# A nanobody against a bacterial pyridoxal phosphate homeostasis protein

An arginine stands on a helix of this bacterial pyridoxal phosphate homeostasis protein, with an aspartate one turn away and a valine and a threonine close by. The binder, a nanobody, lies across this mixed surface. Every structure and outcome here is a computed prediction, and none has been measured.

Target: MTSVADNLAVIRQRIREAALRAGRDPASVHLLAVSKTVPMERILDACRAGVNVFGENKVQEAVGKLESPGAADCRWHFIGHLQKNKVKYVVGRFDLIHSVDSIELAEKLNAESEKQGMVTNALIQVNVSGEASKYGVDPDHLGDLLRRSGALSGIAVKGLMTIPPYTPDAEEARKHFVSLRTLRDRMCEKAIPGVTLTELSMGMSHDFEIAIEEGATWVRVGTALFGERAG

Starting nanobody: QVQLQESGGGLVQPGGSLRLSCAASGRTSSIAVMSWFRQAPGKEREFVATALWGFPITFYADSVQGRFTVSRDNAKNTVYLQMNSLKPEDTAVYYCAIELAGRASGKYDYWGQGTQVTVSS

Backbone model:
């Protein structure tokens, strides 16, 4: 069993090498440690080892962790599907929400953010696979969602996110990362008021180097960092 | 090293149609995105349309939406721009450009020489 510190060093080296292969500044790529199912003790160990940002998938699990001693020493993102009726538990507790994929959710986040006197930072999740059963806005509707979200004063849209279909060959994911980057670039050219798209959240333990080569700014790594849970 | 050759430009009356082609040759295996741009005299180059390589996602500038259609032929490494309902303001030199996979620089890596489209009565 390797330590989180050892795993972190390996992951940071892989991030650096992938960024340099793509002609990018390695500092432009941020690691998000996927902490779903990880006990708070291990999260705090990772934080002390230099892991800065943790991503949680489910509201109930995340709230328990954020209420634990030491949680304030860590920074938190929400990366899972967010149900509209749970927005009130999320606003004010996460630095960034990656999973906004409808105007109804954006409006709920906006209303709660205004009620609490703050602005929620968000990424729009895009379904680049075309599978109707997957989360994420259809690419053909992205422009409308960005325009409407940009008009909401309680939300700041910072970029896009995608979770492509799993494939055994990590290179098969490259086309999805190209799709998200191209979508971001085309939407930037439209100069949508209230929207500044700098972030691309894409790439996970299996394929994050490929995602970096295609422009990822946030990579979401769980098992390569924490390992599999013993027992 | 990728070479791009545009063709299909010409003179056409308003309301007419043209089909542009952009053929890629050389080391084409790493092409990820192929796009059309245009530049009218005295104006900056502007985006027209994009086709993703091997994926059925396309994008269009607002000024050409509904009139232009981009498509590609994978076997020929060629992208087409079908231009319908042409207007005098579509008069420009049309360029194709490509982005390579794994080169997330935000810049197009190779450009064609351009083909002139003139819409005039």
């Amino acid at each position: 069993m390797t330590s989180v510190a050892d795993n972190l060093a390996v992951i940071r080296q892989r991030i650096r090498e992938a960024a340099l292969r793509a002609g990018r500044d390695p500092a432009s790529v941020h690691l998000l440690a996927v902490s779903k199912t990880v006990p708070m003790e291990r999260i705090l160990d990772a934080c002390r080892a230099g892991v800065n940002v943790f991503g949680e998938n489910k509201v109930q699990e995340a709230v328990g962790k954020l209420e634990s001693p030491g949680a304030a020493d860590c920074r938190w993102h929400f990366i899972g599907h967010l149900q509209k009726n749970k927005v009130k538990y999320v606003v004010g507790r996460f630095d960034l929400i990656h999973s906004v994929d409808s105007i109804e959710l954006a409006e709920k986040l906006n209303a709660e953010s205004e009620k609490q006197g703050m602005v929620t930072n968000a990424l729009i999740q895009v379904n680049v696979s075309g599978e109707a059963s997957k989360y994420g806005v259809d690419p053909d509707h992205l422009g409308d969602l960005l325009r409407r979200s940009g008009a909401l004063s309680g939300i700041a849209v910072k970029g896009l996110m995608t979770i492509p279909p799993y494939t055994p060959d990590a290179e098969e994911a490259r086309k999805h990362f190209v799709s998200l980057r191209t979508l971001r670039d085309r939407m930037c050219e439209k100069a949508i008021p209230g929207v500044t798209l700098t972030e691309l959240s894409m790439g996970m333990s299996h394929d994050f180097e490929i995602a970096i080569e295609e422009g990822a700014t946030w990579v979401r790594v769980g098992t390569a960092l924490f390992g599999e849970r013993a027992g | 090293q990728v070479q791009l050759q545009e063709s299909g430009g010409g003179l056409v009356q308003p309301g007419g149609s043209l089909r542009l082609s952009c053929a890629a040759s050389g080391r084409t295996s790493s092409i990820a995105v192929m796009s059309w741009f245009r530049q009218a005299p005295g104006k900056e180059r502007e985006f027209v349309a994009t086709a993703l390589w091997g994926f059925p996602i396309t994008f269009y500038a607002d000024s050409v939406q509904g009139r232009f259609t981009v498509s590609r032929d994978n076997a020929k490494n060629t992208v087409y721009l079908q231009m319908n309902s042409l207007k005098p303001e579509d008069t420009a030199v049309y360029y194709c450009a490509i982005e390579l996979a794994g080169r997330a620089s935000g810049k197009y890596d190779y450009w064609g020489q351009g083909t002139q489209v003139t819409v005039s009565s």

Numbering is sequential along each chain, with no antibody scheme. The arginine is the target's R181 and the aspartate its D185. The nanobody's CDR3 reaches R181 and target E213 and E214, CDR1 touches target V178, and CDR2 runs along the target from K175 to R186.

## F55E

With F55E in CDR2, the complex is predicted to be more stable. The phenylalanine rests against target V128, K175 and H176, whereas the glutamate hydrogen-bonds to H176. An acid probably suits this polar spot, with its nearby lysine, better than a ring does. This becomes the best design so far.

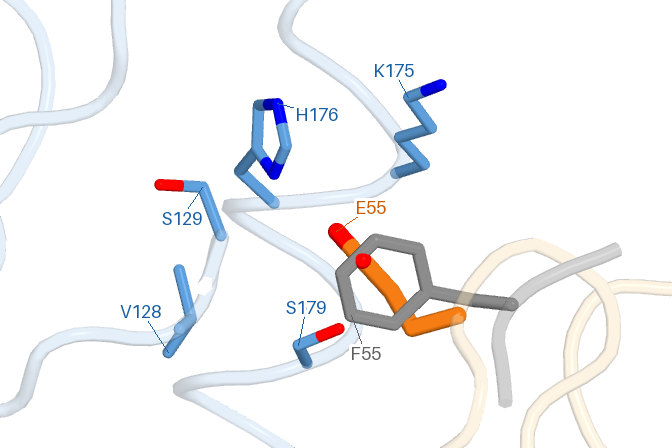
F55E beside target V128, S129, K175, H176 and S179, with the old side chain gray, the new one orange and target residues blue. In every panel, a dashed line is a polar contact in that particular model; some don't hold up in repeat predictions, and the text doesn't count them.

## E99Q + R103N

The CDR3 variant E99Q + R103N is predicted to bind far more strongly than the best design so far. Binder E99 forms a salt bridge with target R181 but sits close to the like-charged D185. Glutamine keeps a hydrogen bond to R181 without that repulsion. Binder R103 only grazes the target, while N103 makes a backbone hydrogen bond to R181. Binder Y108 loses its hydrogen bond to target R186.

Removing two awkward charges may explain the gain, though this variant cannot divide the credit. Both replacements are carried forward.

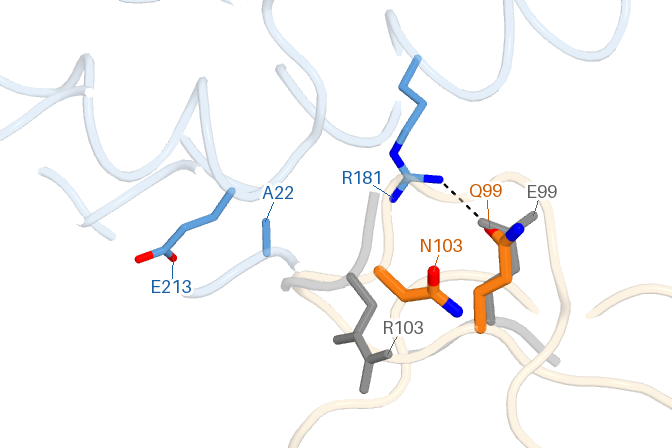
E99Q + R103N with target A22, R181 and E213.

## E55R

E55R is expected to be a large setback for binding. In the best design so far, E55 lies against target K175 and H176 and hydrogen-bonds to H176 and S179. With arginine, the nanobody has no reliable predicted placement, so there are no new contacts to read. A positive charge beside K175 is a plausible cause.

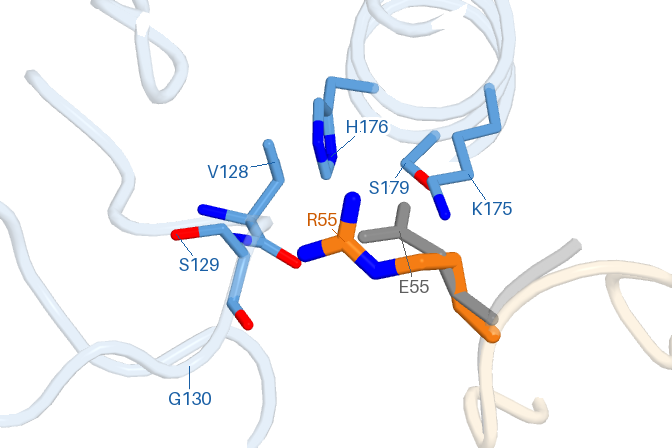
E55R laid onto the earlier design's pose, near target V128, S129, K175, H176 and S179.

## A32W + Q99E

The binder bearing A32W + Q99E falls far short of the best design so far in predicted binding. In CDR1, tryptophan extends the alanine's contact with target V178 to R174 and K175. Binder E99 recovers its salt bridge to R181, along with its uncomfortable proximity to D185, and binder E55 loses its bond to target S179. The bulky ring, the restored charge or both could be responsible.

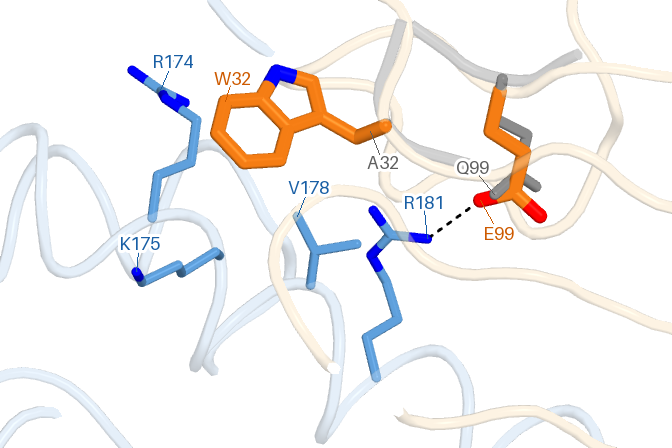
A32W + Q99E with target R174, K175, V178 and R181.

## E55V + N103R

For modelled binding, E55V + N103R is very harmful. Valine still touches target K175, but its side chain cannot make the glutamate's hydrogen bonds to H176 and S179. Arginine at binder position 103 gives up the backbone bond to R181 and only brushes that residue, E213 and E214. Both positions lose polar contacts, so neither can be blamed alone.

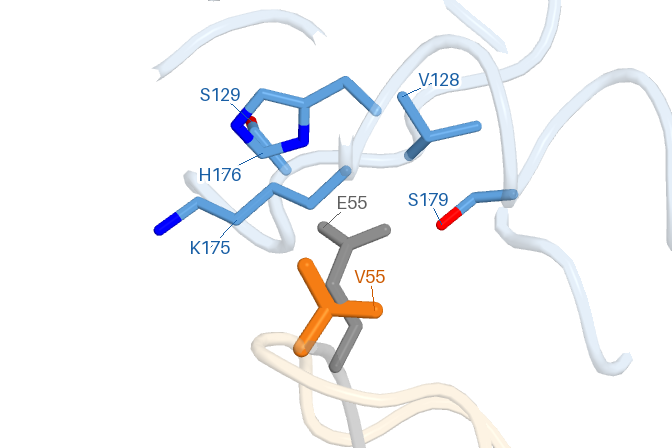
E55V with target V128, S129, K175, H176 and S179.

## G102D

There is reason to expect that G102D makes binding much weaker. This CDR3 glycine hydrogen-bonds through its backbone to target E214. Aspartate keeps that bond and adds a salt bridge to target R174, but it also brings a negative charge up to E213 and E214. The two acidic neighbours may cost more than the bridge returns.

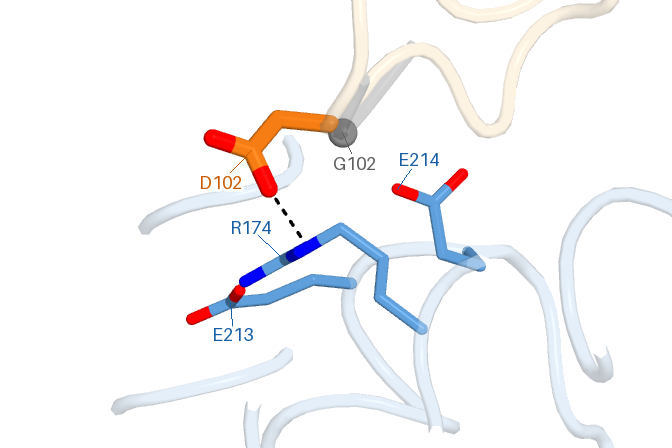
G102D with target R174, E213 and E214.

## F59P

Once the binder acquires F59P, the predicted complex is less stable. The CDR2 phenylalanine covers target T182, L183 and R186, while proline reaches only R186. The bond from binder E55 to target S179 also disappears. Proline probably leaves this patch underfilled and may distort the binder's backbone.

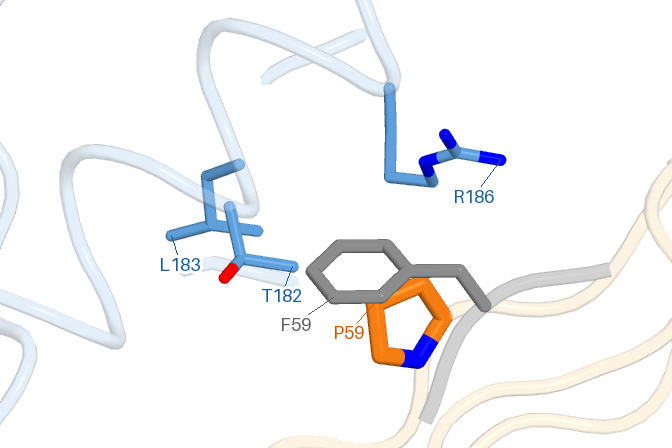
F59P with target T182, L183 and R186.

## G102K

The G102K variant is predicted to bind less strongly than the best design so far. The backbone bond to target E214 survives, and the lysine lies against E213 and R174, the latter a like charge. With both signs present on the target here, either charge on the binder meets a repulsive neighbour. Glycine may also allow a loop shape that both aspartate and lysine strain.

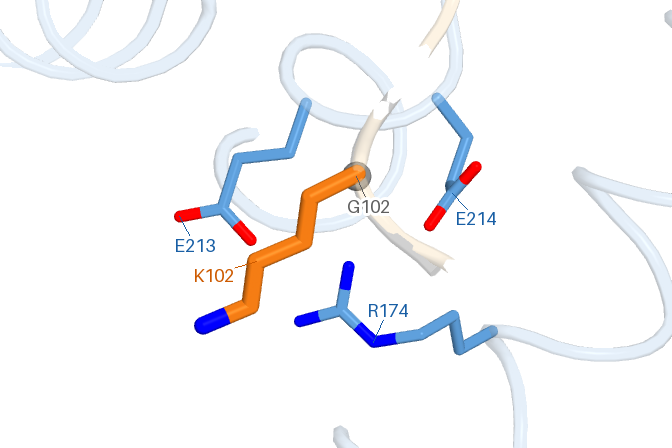
G102K with target R174, E213 and E214.

## V33A + L52F

Introduced together, V33A + L52F is a major predicted setback. Binder V33 in CDR1 lightly touches target V178 and T182, and L52 in CDR2 sits on S179 and T182. The variant has no trustworthy docked position. The ring may crowd the helix, or the alanine may leave the loops poorly supported, but the two effects cannot be separated.

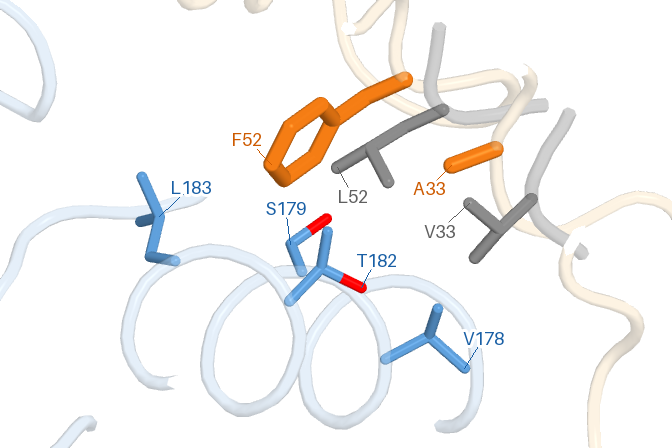
V33A + L52F with target V178, S179, T182 and L183.

## Q99D

The binder with Q99D is expected to perform far worse than the best design so far. Aspartate turns the glutamine's hydrogen bond to target R181 into a salt bridge, and binder Y108 regains its bond to R186. These contacts look favorable and do not explain the loss. One possibility is that stripping water from an acid costs too much here.

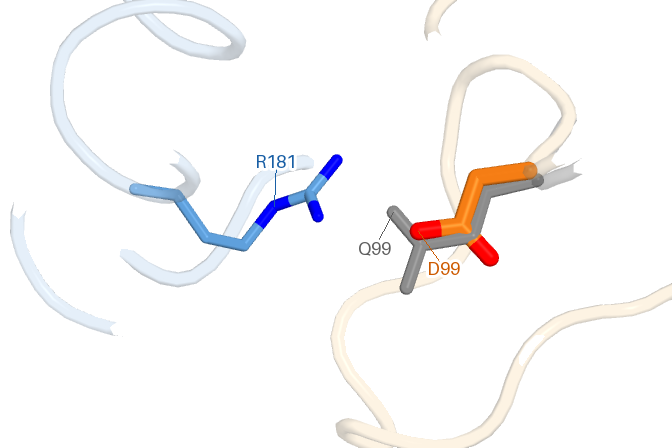
Q99D with target R181.

## Y108R

Y108R, in CDR3, is predicted to do considerable harm to binding. The tyrosine makes only glancing contact with target R186, and arginine puts a second positive charge beside it. Binder E55 also loses its packing against H176 and its bond to S179, which suggests that the repulsion disturbs the wider interface.

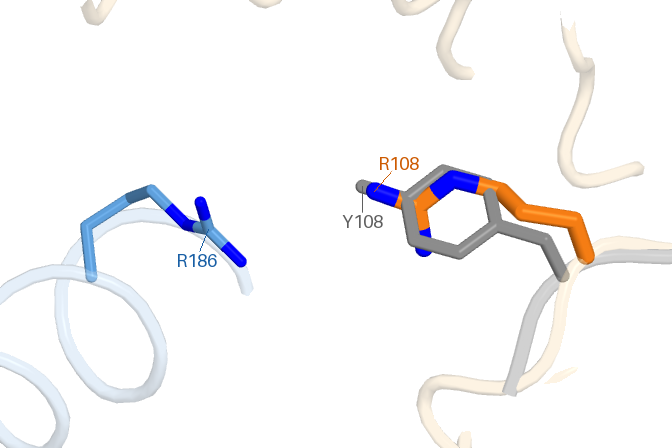
Y108R with target R186.

## A32H + Q99P

We can expect A32H + Q99P to weaken binding greatly. The alanine touches target V178 and the glutamine bonds to R181, but the variant cannot be placed on the target with any confidence. Histidine adds bulk, while proline removes a polar side chain and constrains CDR3. Either could be the problem.

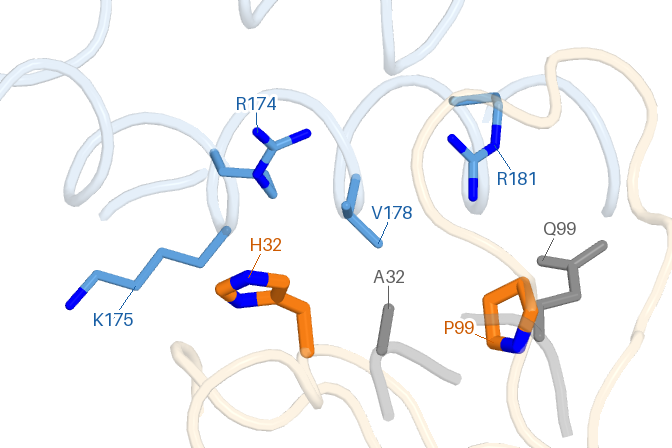
A32H + Q99P with target R174, K175, V178 and R181.

## L52V

With L52V, the modelled complex is about as stable as before. Valine keeps the leucine's contacts with target S179 and T182 and adds V178. Either modest aliphatic side chain seems to fit against the helix, and leucine stays.

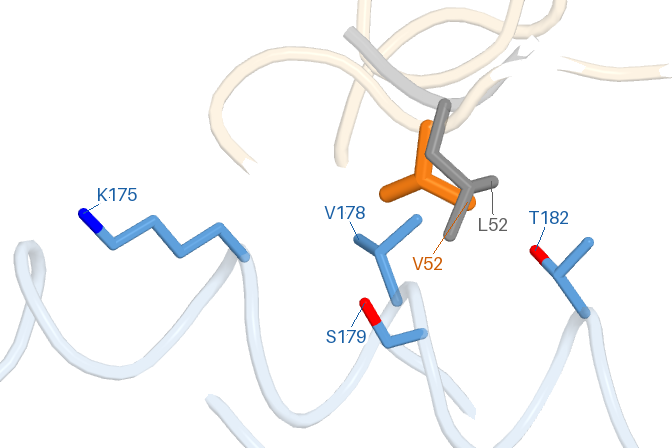
L52V with target K175, V178, S179 and T182.

## Q99G

The Q99G variant shows weaker predicted binding than the best design so far. Glycine makes no lasting target contact, so this position's hydrogen bond to R181 is gone. Binder F59 also trades target T182 for M187 and K190. Merely avoiding a charge at position 99 appears insufficient, and the glutamine's amide probably contributes in its own right.

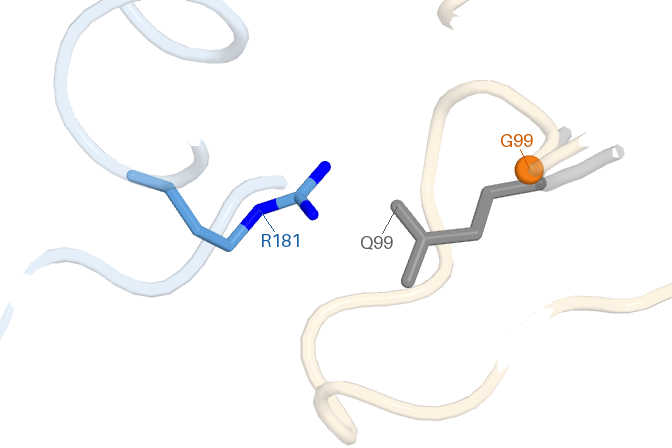
Q99G with target R181.

## F59L

F59L is a predicted improvement for binding. Leucine covers the same target residues as phenylalanine: T182, L183 and R186. In the binder's framework, Y60 gains a backbone hydrogen bond to target K190, and D62 gains a salt bridge to target R147. The smaller side chain may let this edge settle closer while still filling the patch, which proline does not. The replacement is kept.

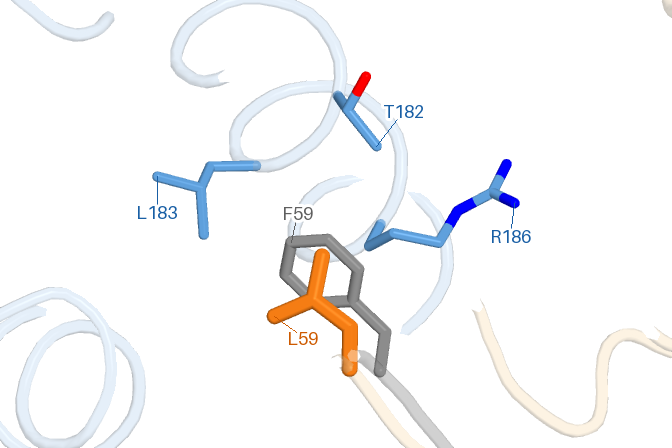
F59L with target T182, L183 and R186.

## The resulting design

The best design overall carries F55E + F59L + E99Q + R103N. It is predicted to bind far better than the starting nanobody, with a confidently modelled interface.

Final nanobody: QVQLQESGGGLVQPGGSLRLSCAASGRTSSIAVMSWFRQAPGKEREFVATALWGEPITLYADSVQGRFTVSRDNAKNTVYLQMNSLKPEDTAVYYCAIQLAGNASGKYDYWGQGTQVTVSS

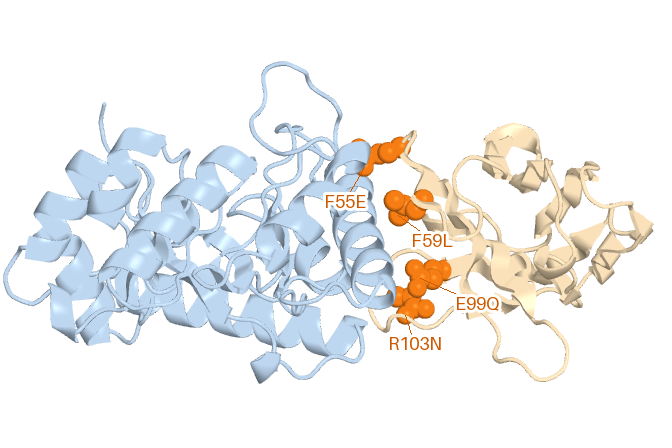
The whole final complex, with the target pale blue, the binder pale orange and side chains that differ from the start as orange spheres.

## What this target wants from a binder

The predictions favor neutral, polar partners for target R181: glutamine at binder position 99, accompanied by asparagine at 103, which bonds through the backbone. They favor glutamate at binder 55, facing target K175, H176 and S179, and glycine at 102, against target E214.

Along the helix, they favor moderate aliphatic side chains: leucine or valine at binder 52, and leucine at 59 over target T182, L183 and R186. In the framework, binder F47 rests on R186, and Y60 and D62 secure the edge at target K190 and R147. Alanine remains at binder 32, although larger residues appear there only alongside other replacements.

The predictions argue against an acid or glycine at binder 99, either charge at 102, arginine at 55 or 108, and proline at 59. A new salt bridge is no guarantee of stronger predicted binding on this surface, where opposite charges lie side by side.